The target is a SpoIIAA-like protein from Pontibacter, or possibly one domain of it. Its binding site combines loops with neighbouring helices, setting exposed hydrophobic side chains among acidic and polar ones.

Target sequence: MGTAESSGVSAKEVLRNDFVVVRYAEADSLLLIDWNRQIEPEERQAAFLWCIQFSVDEQVKNWLINDEEIFIITSEEREWVSHTFTRLAAEAGIRKVAVFVPEDFYSGLQTLTDFTQDAQEIYRQFGVTEHEVFTDYSMALIWLRSSTEV

The starting design is a 92-residue minibinder: SDEELGEEVREITRYIIENSRDAEEAFEVLEPVFKALEESGNPELMVGAIQGVLKYASEKLLVKMGPYMKRLAKRLSPEQLQRVGEVLRENN

Here is the predicted structure of the unmutated complex.
Amino acid sequence: MGTAESSGVSAKEVLRNDFVVVRYAEADSLLLIDWNRQIEPEERQAAFLWCIQFSVDEQVKNWLINDEEIFIITSEEREWVSHTFTRLAAEAGIRKVAVFVPEDFYSGLQTLTDFTQDAQEIYRQFGVTEHEVFTDYSMALIWLRSSTEV
Amino acid sequence: SDEELGEEVREITRYIIENSRDAEEAFEVLEPVFKALEESGNPELMVGAIQGVLKYASEKLLVKMGPYMKRLAKRLSPEQLQRVGEVLRENN
Repeated sequence: MGTAESSGVSAKEVLRNDFVVVRYAEADSLLLIDWNRQIEPEERQAAFLWCIQFSVDEQVKNWLINDEEIFIITSEEREWVSHTFTRLAAEAGIRKVAVFVPEDFYSGLQTLTDFTQDAQEIYRQFGVTEHEVFTDYSMALIWLRSSTEV
Repeated sequence: SDEELGEEVREITRYIIENSRDAEEAFEVLEPVFKALEESGNPELMVGAIQGVLKYASEKLLVKMGPYMKRLAKRLSPEQLQRVGEVLRENN
């Protein structure tokens, strides 16, 4: 549930280790990033930097990040995502980043796992990458496939 | 009541954290406690333990405890998860 295969997305695995699986859906210009467990800040940074380089190399435009296994996002992680990652993603030409969070965790624990208003403002300043949070995996895919690119 | 026992677990968790020198020492004590709580099957105790970690732990301890809190949280009802989250809003 909440995986690319359950949602009908055709993708190949391009990275796997003990904390993350990354799959690439070339037809959708999409990276699917699935955390296998709660991660540490260094693990998030390493995975995102790898995915940015892959996105540059393959001209990937869209990311779907599955935070279903994430319980804690530290203030250090939120700061890095809001400033450093946001800039790097825009420079890499990434157009849309969707984050999937289960609805019960979103409503109860949103301050620990949520995407802050500060990050949204920073994305608007760069004007390239759109960021949205979803509690329905299929709706995230529909949004990522929308034709805003035209 | 189970809710009263959950509050006791929260205070025990606080005590462990406050009497540890660092996150590693607290983790060494809390890890088996969380495993025992999972085995107990009593969600009100799990709520208390998660609340204790969320309210009192340093960020380093929060990261170490994340997987253990996630395992317990998967056993909770949406209402119980809401109560866990309320401890964070109380501190804002």

Its fourth helix lies along the target's Gln38, Glu40 and the stretch from Glu68 to Ser75, while its fifth meets the region around Asp104 and Phe105. All structures and outcomes here are computed, not measured. Mutations are always in the binder, and each mutant is compared with the working design, the best so far.

## Positions 59 and 70

What does Glu59→Arg/Lys70→Tyr do? The mutant scores below the starting design and has no reliable pose. Glu59 had hydrogen-bonded to the target's Ser75, and Lys70 to the backbone of its Glu68. Both mutations change the charge at a polar contact, so either could be responsible.

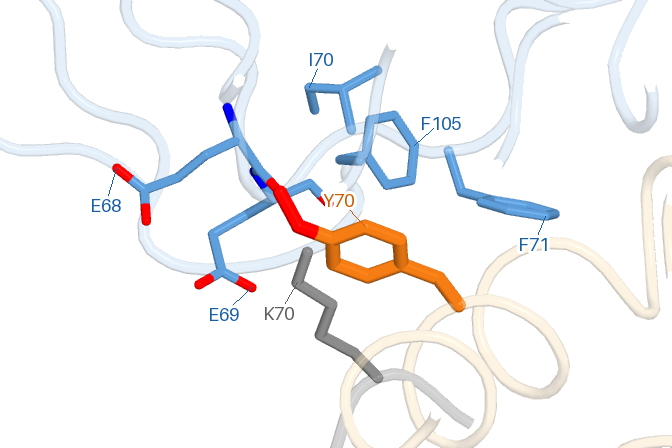
Lys70→Tyr beside the target's Glu68, Glu69 and Phe71, with the old side chain gray, the new one orange and target residues blue. In every panel, a dashed line is a polar contact in that particular model; a bond that most other predictions lack is treated as absent in the text.

## Positions 62 and 67

How about Leu62→Tyr/Pro67→Thr? Predicted binding is essentially unchanged. Tyrosine rests on the target's Ile72 as leucine did, and threonine trades proline's packing on the target's Gln38 for a backbone hydrogen bond. The starting design stays.

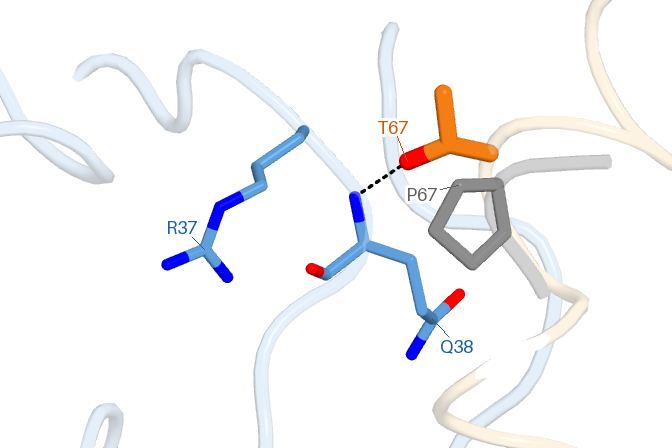
Pro67→Thr near the target's Arg37 and Gln38.

## Positions 70 and 88

Does Lys70→Arg/Leu88→Met help? It is predicted to improve binding and becomes the working design. Arg70 keeps lysine's backbone bond and its packing on the target's Glu69, Phe71 and Phe105, and adds a salt bridge to Glu69. That may explain the gain, though position 88 also shifts, from the target's Leu112 to Thr111.

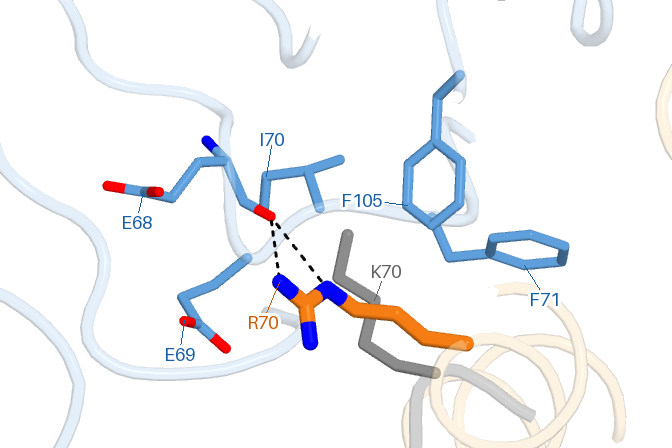
Lys70→Arg with the target's Glu68, Glu69, Phe71 and Phe105.

## Positions 59 and 67

What follows from Glu59→Arg/Pro67→Leu? Predicted binding is sharply reduced, and the docking becomes uncertain. Arginine cannot accept hydrogen bonds as Glu59 can at the target's Ser75, while leucine reshapes the contact with its Gln38.

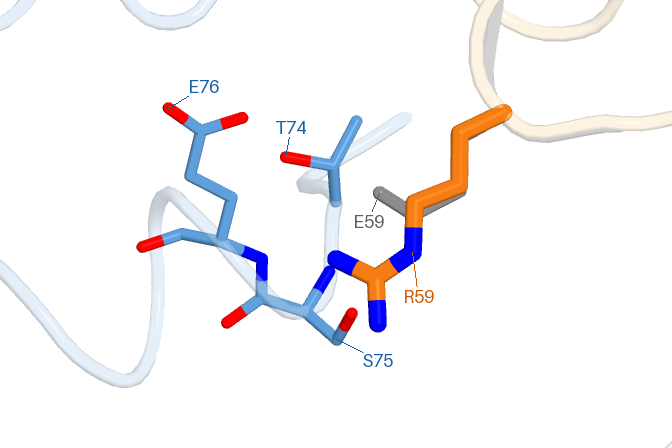
Glu59→Arg, laid onto the earlier pose, by the target's Thr74, Ser75 and Glu76.

## Positions 69 and 70

Is there room for Met69→Trp/Arg70→Asn? This is expected to be a weaker binder, with no trustworthy pose. Flexible Met69 had fitted against the target's Phe71 and Ile72, where a rigid indole may be awkward. Asparagine also gives up Arg70's reach and charge.

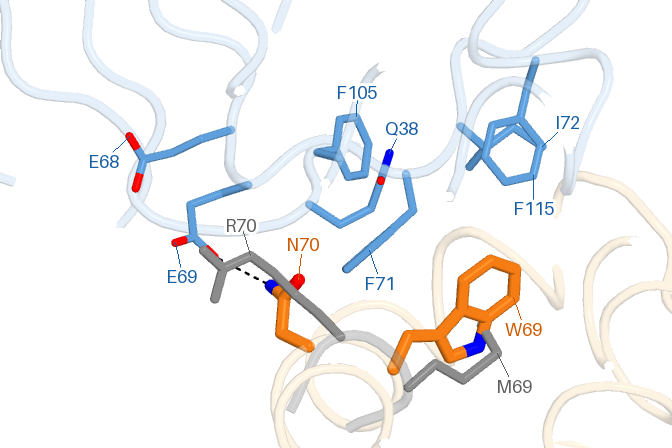
Met69→Trp/Arg70→Asn near the target's Glu69, Phe71 and Ile72.

## Positions 70 and 92

What happens with Arg70→Ala/Asn92→Gln? The mutant scores above the working design and replaces it. Alanine loses the salt bridge and backbone bond, while position 92 loses a hydrogen bond to the target's Arg78. The binder's Ile50 and Leu54 now reach the target's Phe71, which may compensate, but the contacts do not clearly explain the gain.

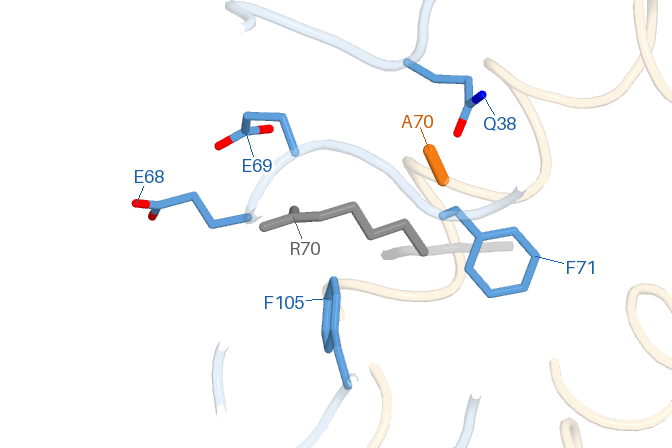
Arg70→Ala facing the target's Gln38, Glu69 and Phe71.

## Positions 73 and 78

How does Ala73→Leu/Pro78→Phe fare? It is predicted to impair binding severely. Both larger side chains gain target neighbours, Leu109 for leucine and Ser107 for phenylalanine. Yet the binder's Ile50, Leu54 and Met69 all lose the target's Phe71, suggesting that the added bulk displaces existing packing.

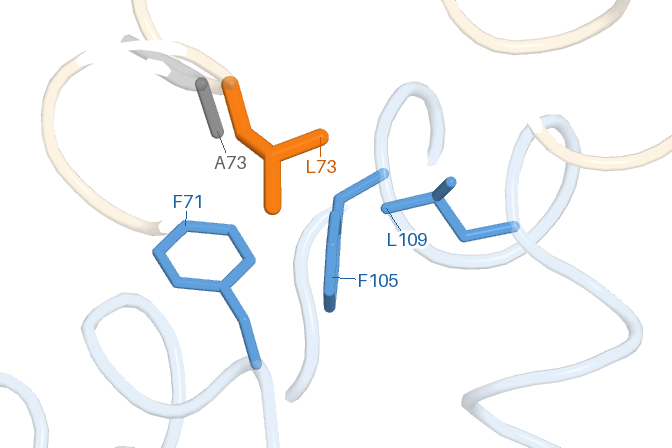
Ala73→Leu among the target's Phe71, Phe105 and Leu109.

## Positions 63 and 84

Can the interface take Val63→Gln/Val84→Glu? The mutant scores far below the working design, without a dependable pose. Val63 had rested on the target's Glu40 and Pro41, and Val84 on its Phe71. A charge against that aromatic ring is plausibly costly, though both mutations remove a hydrophobic side chain.

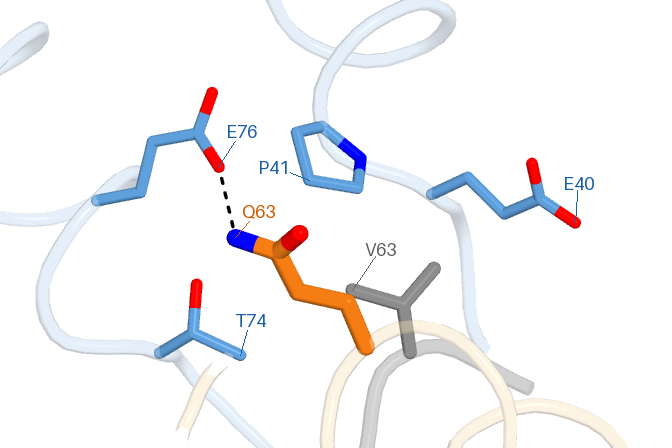
Val63→Gln near the target's Glu40 and Pro41.

## Positions 74 and 82

And Lys74→Asn/Gln82→Arg? Predicted binding is greatly reduced, and the placement is unreliable. Asparagine cannot make Lys74's salt bridge to the target's Glu69. Gln82 only grazed the target's Gly108, and arginine's effect there is unclear.

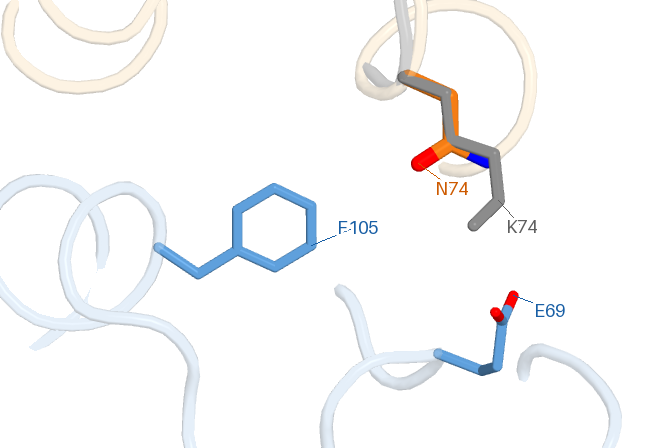
Lys74→Asn, laid onto the earlier pose, with the target's Glu69 and Phe105.

## Positions 39 and 59

What comes of Glu39→Arg/Glu59→Asp? It is expected to be a weaker binder. Position 39 has no lasting target contact in either form. Aspartate keeps the charge at 59 but loses the hydrogen bond to the target's Ser75 backbone, probably because it is one carbon shorter.

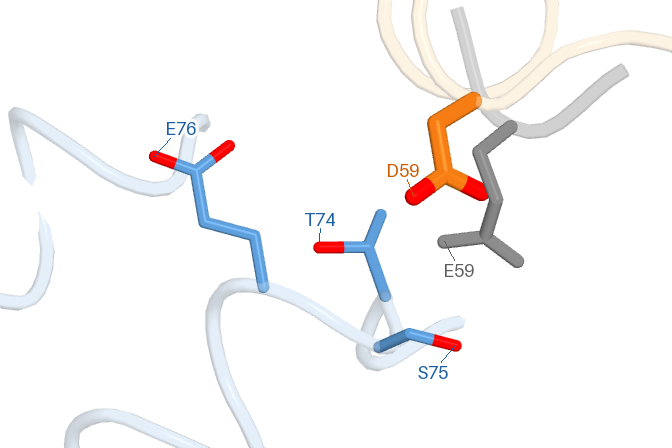
Glu59→Asp beside the target's Thr74, Ser75 and Glu76.

## Positions 70 and 73

Do the rings of Ala70→His/Ala73→Tyr fit? The mutant scores far lower, and no convincing complex emerges. Ala70 had brushed the target's Phe71 and Ala73 had packed against it, so two rings may crowd this spot.

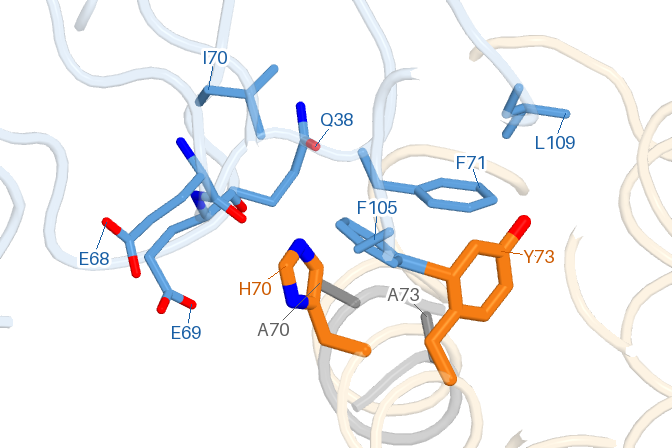
Ala70→His/Ala73→Tyr around the target's Phe71 and Phe105.

## Positions 66 and 81

What about Gly66→Ala/Leu81→Phe? The pair is predicted to impair binding badly and leaves the pose in doubt. Gly66 lay near the target's Gln38 and Ile72, and Leu81 against its Asp104 and Phe105. Either site may lack room for a larger residue.

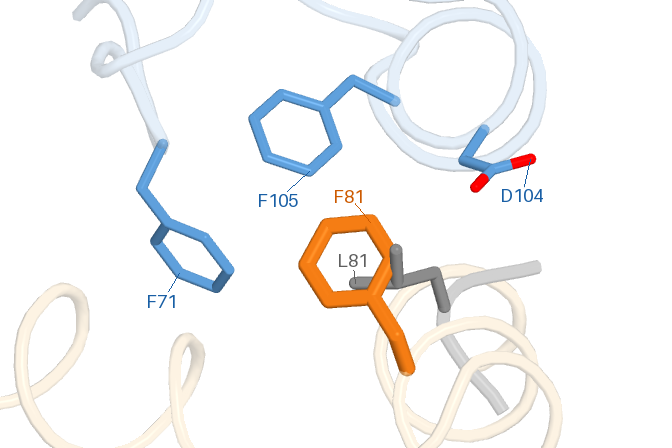
Leu81→Phe with the target's Phe71, Asp104 and Phe105.

## Positions 70 and 89

Does Ala70→Gln/Arg89→Phe pay off? Predicted binding is reduced. Gln70 adds packing on the target's Gln38 and Phe71 and a hydrogen bond to its Glu69, but Phe89 loses arginine's faint contact with the target's Thr111. The binder's Leu81 also moves from the target's Asp104 to Leu109. These changes offer no clear cause.

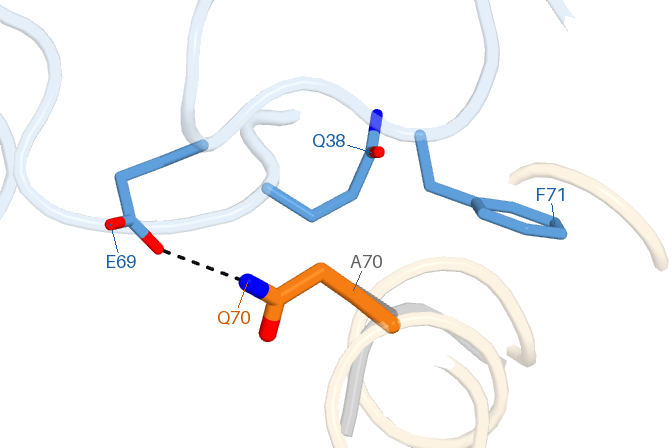
Ala70→Gln among the target's Gln38, Glu69 and Phe71.

## Positions 62 and 70

Where does Leu62→Lys/Ala70→Arg lead? It scores far above the working design and takes its place. Leu62 had only skimmed the target's Thr74, whereas lysine packs on its Ile72. Arg70 regains its packing, its backbone bond to the target's Glu68 and its salt bridge to Glu69, while the binder's Lys74 turns from Glu69 to Phe105. Both new side chains plausibly suit a surface that is hydrophobic in patches and acidic nearby.

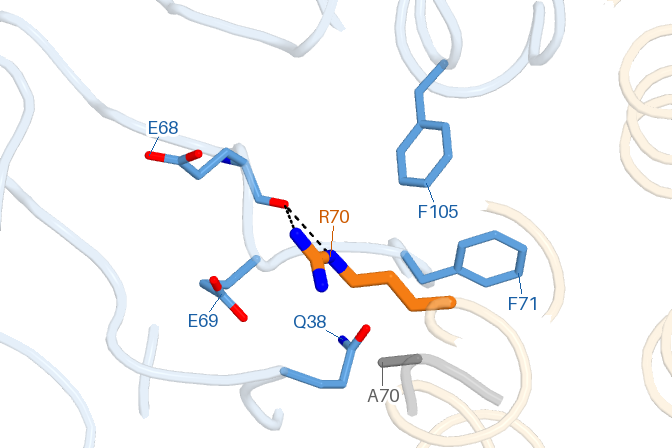
Ala70→Arg with the target's Glu68, Glu69, Phe71 and Phe105.

## Positions 59 and 81

Do the similar side chains of Glu59→Gln/Leu81→Met matter? The mutant is expected to be a weaker binder. Gln59 still touches the target's Thr74, but without a charge. Met81 exchanges the target's Asp104 for Leu109, which the binder's Val84 loses, so the packing may be rearranged unfavourably.

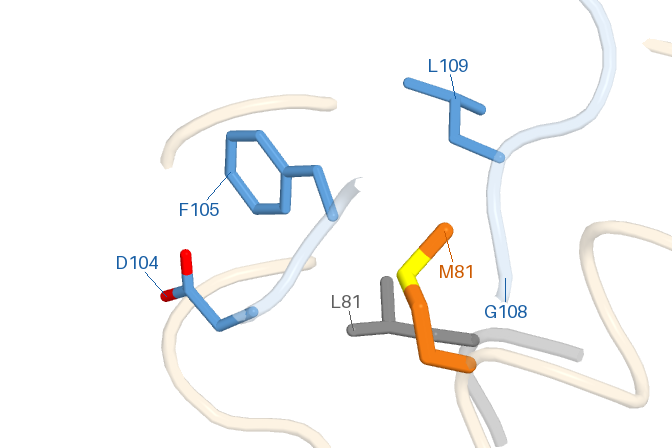
Leu81→Met near the target's Asp104, Gly108 and Leu109.

## Positions 59 and 74

What is the effect of Glu59→Asp/Lys74→Glu? Predicted binding is strongly reduced. Each position keeps its target partner, Thr74 and Phe105 respectively, but Arg70's salt bridge disappears, along with some packing by Leu81 and Met88. A negative charge near the target's Glu69 may disturb that pairing.

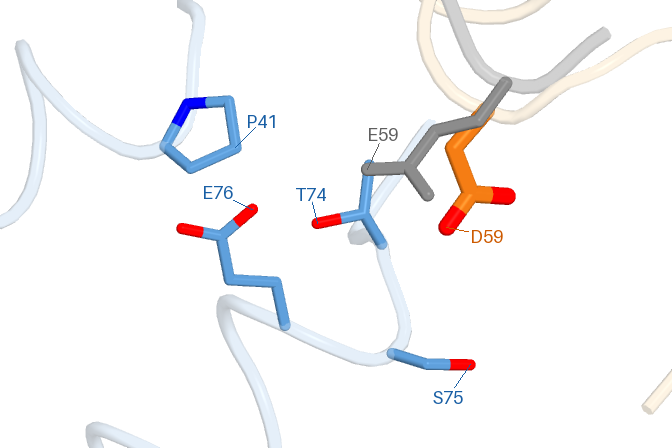
Glu59→Asp by the target's Thr74, Ser75 and Glu76.

## Positions 66 and 70

How is Gly66→Arg/Arg70→Gln received? It scores far below the working design and cannot be placed reliably. Arginine probably crowds the space that glycine left beside the target's Gln38, Phe71 and Ile72, and glutamine cannot form the salt bridge to its Glu69.

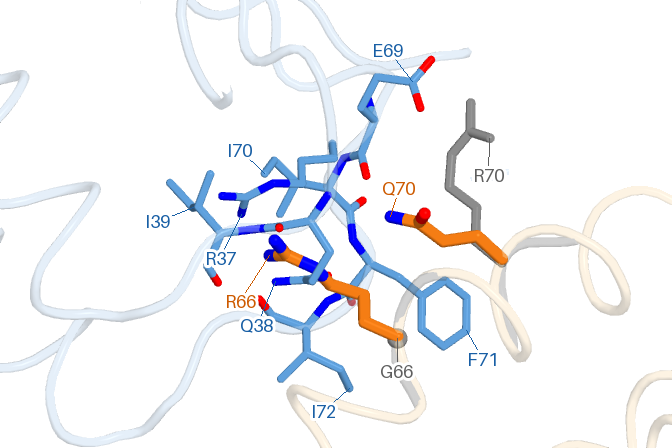
Gly66→Arg/Arg70→Gln, laid onto the earlier pose, near the target's Gln38, Glu69, Phe71 and Ile72.

## Positions 49 and 78

What does Ala49→Gly/Pro78→Gln bring? It is predicted to improve binding and is carried forward. Neither original residue held a steady target contact, and Gly49 makes none. Gln78, however, hydrogen-bonds to the backbone of the target's Asp104 and Gly108, and the binder's Arg89 gains a bond to the backbone of the target's Leu109. These bonds are the likeliest explanation.

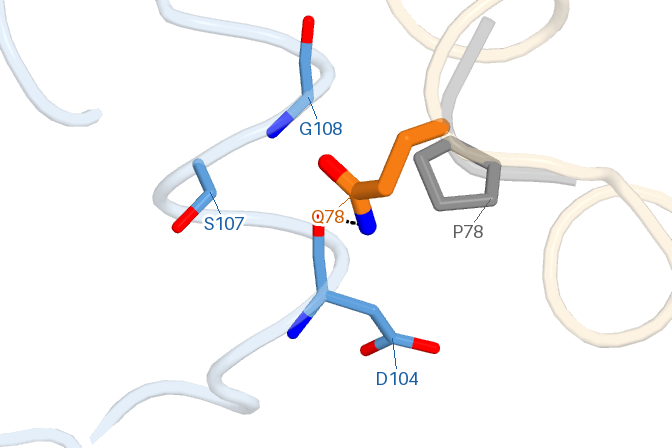
Pro78→Gln with the target's Asp104, Ser107 and Gly108.

## What this target wants

The best design carries Ala49→Gly/Leu62→Lys/Lys70→Arg/Pro78→Gln/Leu88→Met/Asn92→Gln. It scores far above the start, with a confidently predicted interface.

Its sequence: SDEELGEEVREITRYIIENSRDAEEAFEVLEPVFKALEESGNPELMVGGIQGVLKYASEKLKVKMGPYMRRLAKRLSQEQLQRVGEVMRENQ

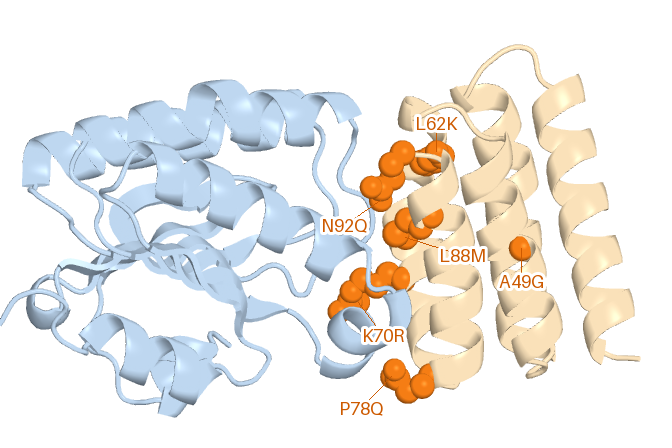
The final complex, with the target pale blue, the binder pale orange and side chains that differ from the start as orange spheres.

Mutations came in pairs, so individual preferences remain inferences. The predictions favor a close hydrophobic fit around the target's Phe71, supplied by the binder's Ile50, Met69, Ala73 and Met88. Binder residues Leu81 and Val84 extend this to the target's Phe105 and Leu109, while Lys62 covers its Ile72 and Val63 rests on its Glu40.

Around that patch, they favor polar side chains with reach. Arginine at binder position 70 combines packing with bonds to the target's Glu68 and Glu69, although a design with alanine there also did well. Glutamate at 59 meets the target's Ser75, and every mutant replacing it scored lower. Gln78 and Arg89 bond to the target's backbone at Asp104, Gly108 and Leu109.

The predictions argue against enlarging the binder's Gly66 or Ala73, placing rings at 69, 70 or 81, giving up Lys74, or making 63 and 84 polar. Added contacts can also mislead when they displace packing on the target's Phe71.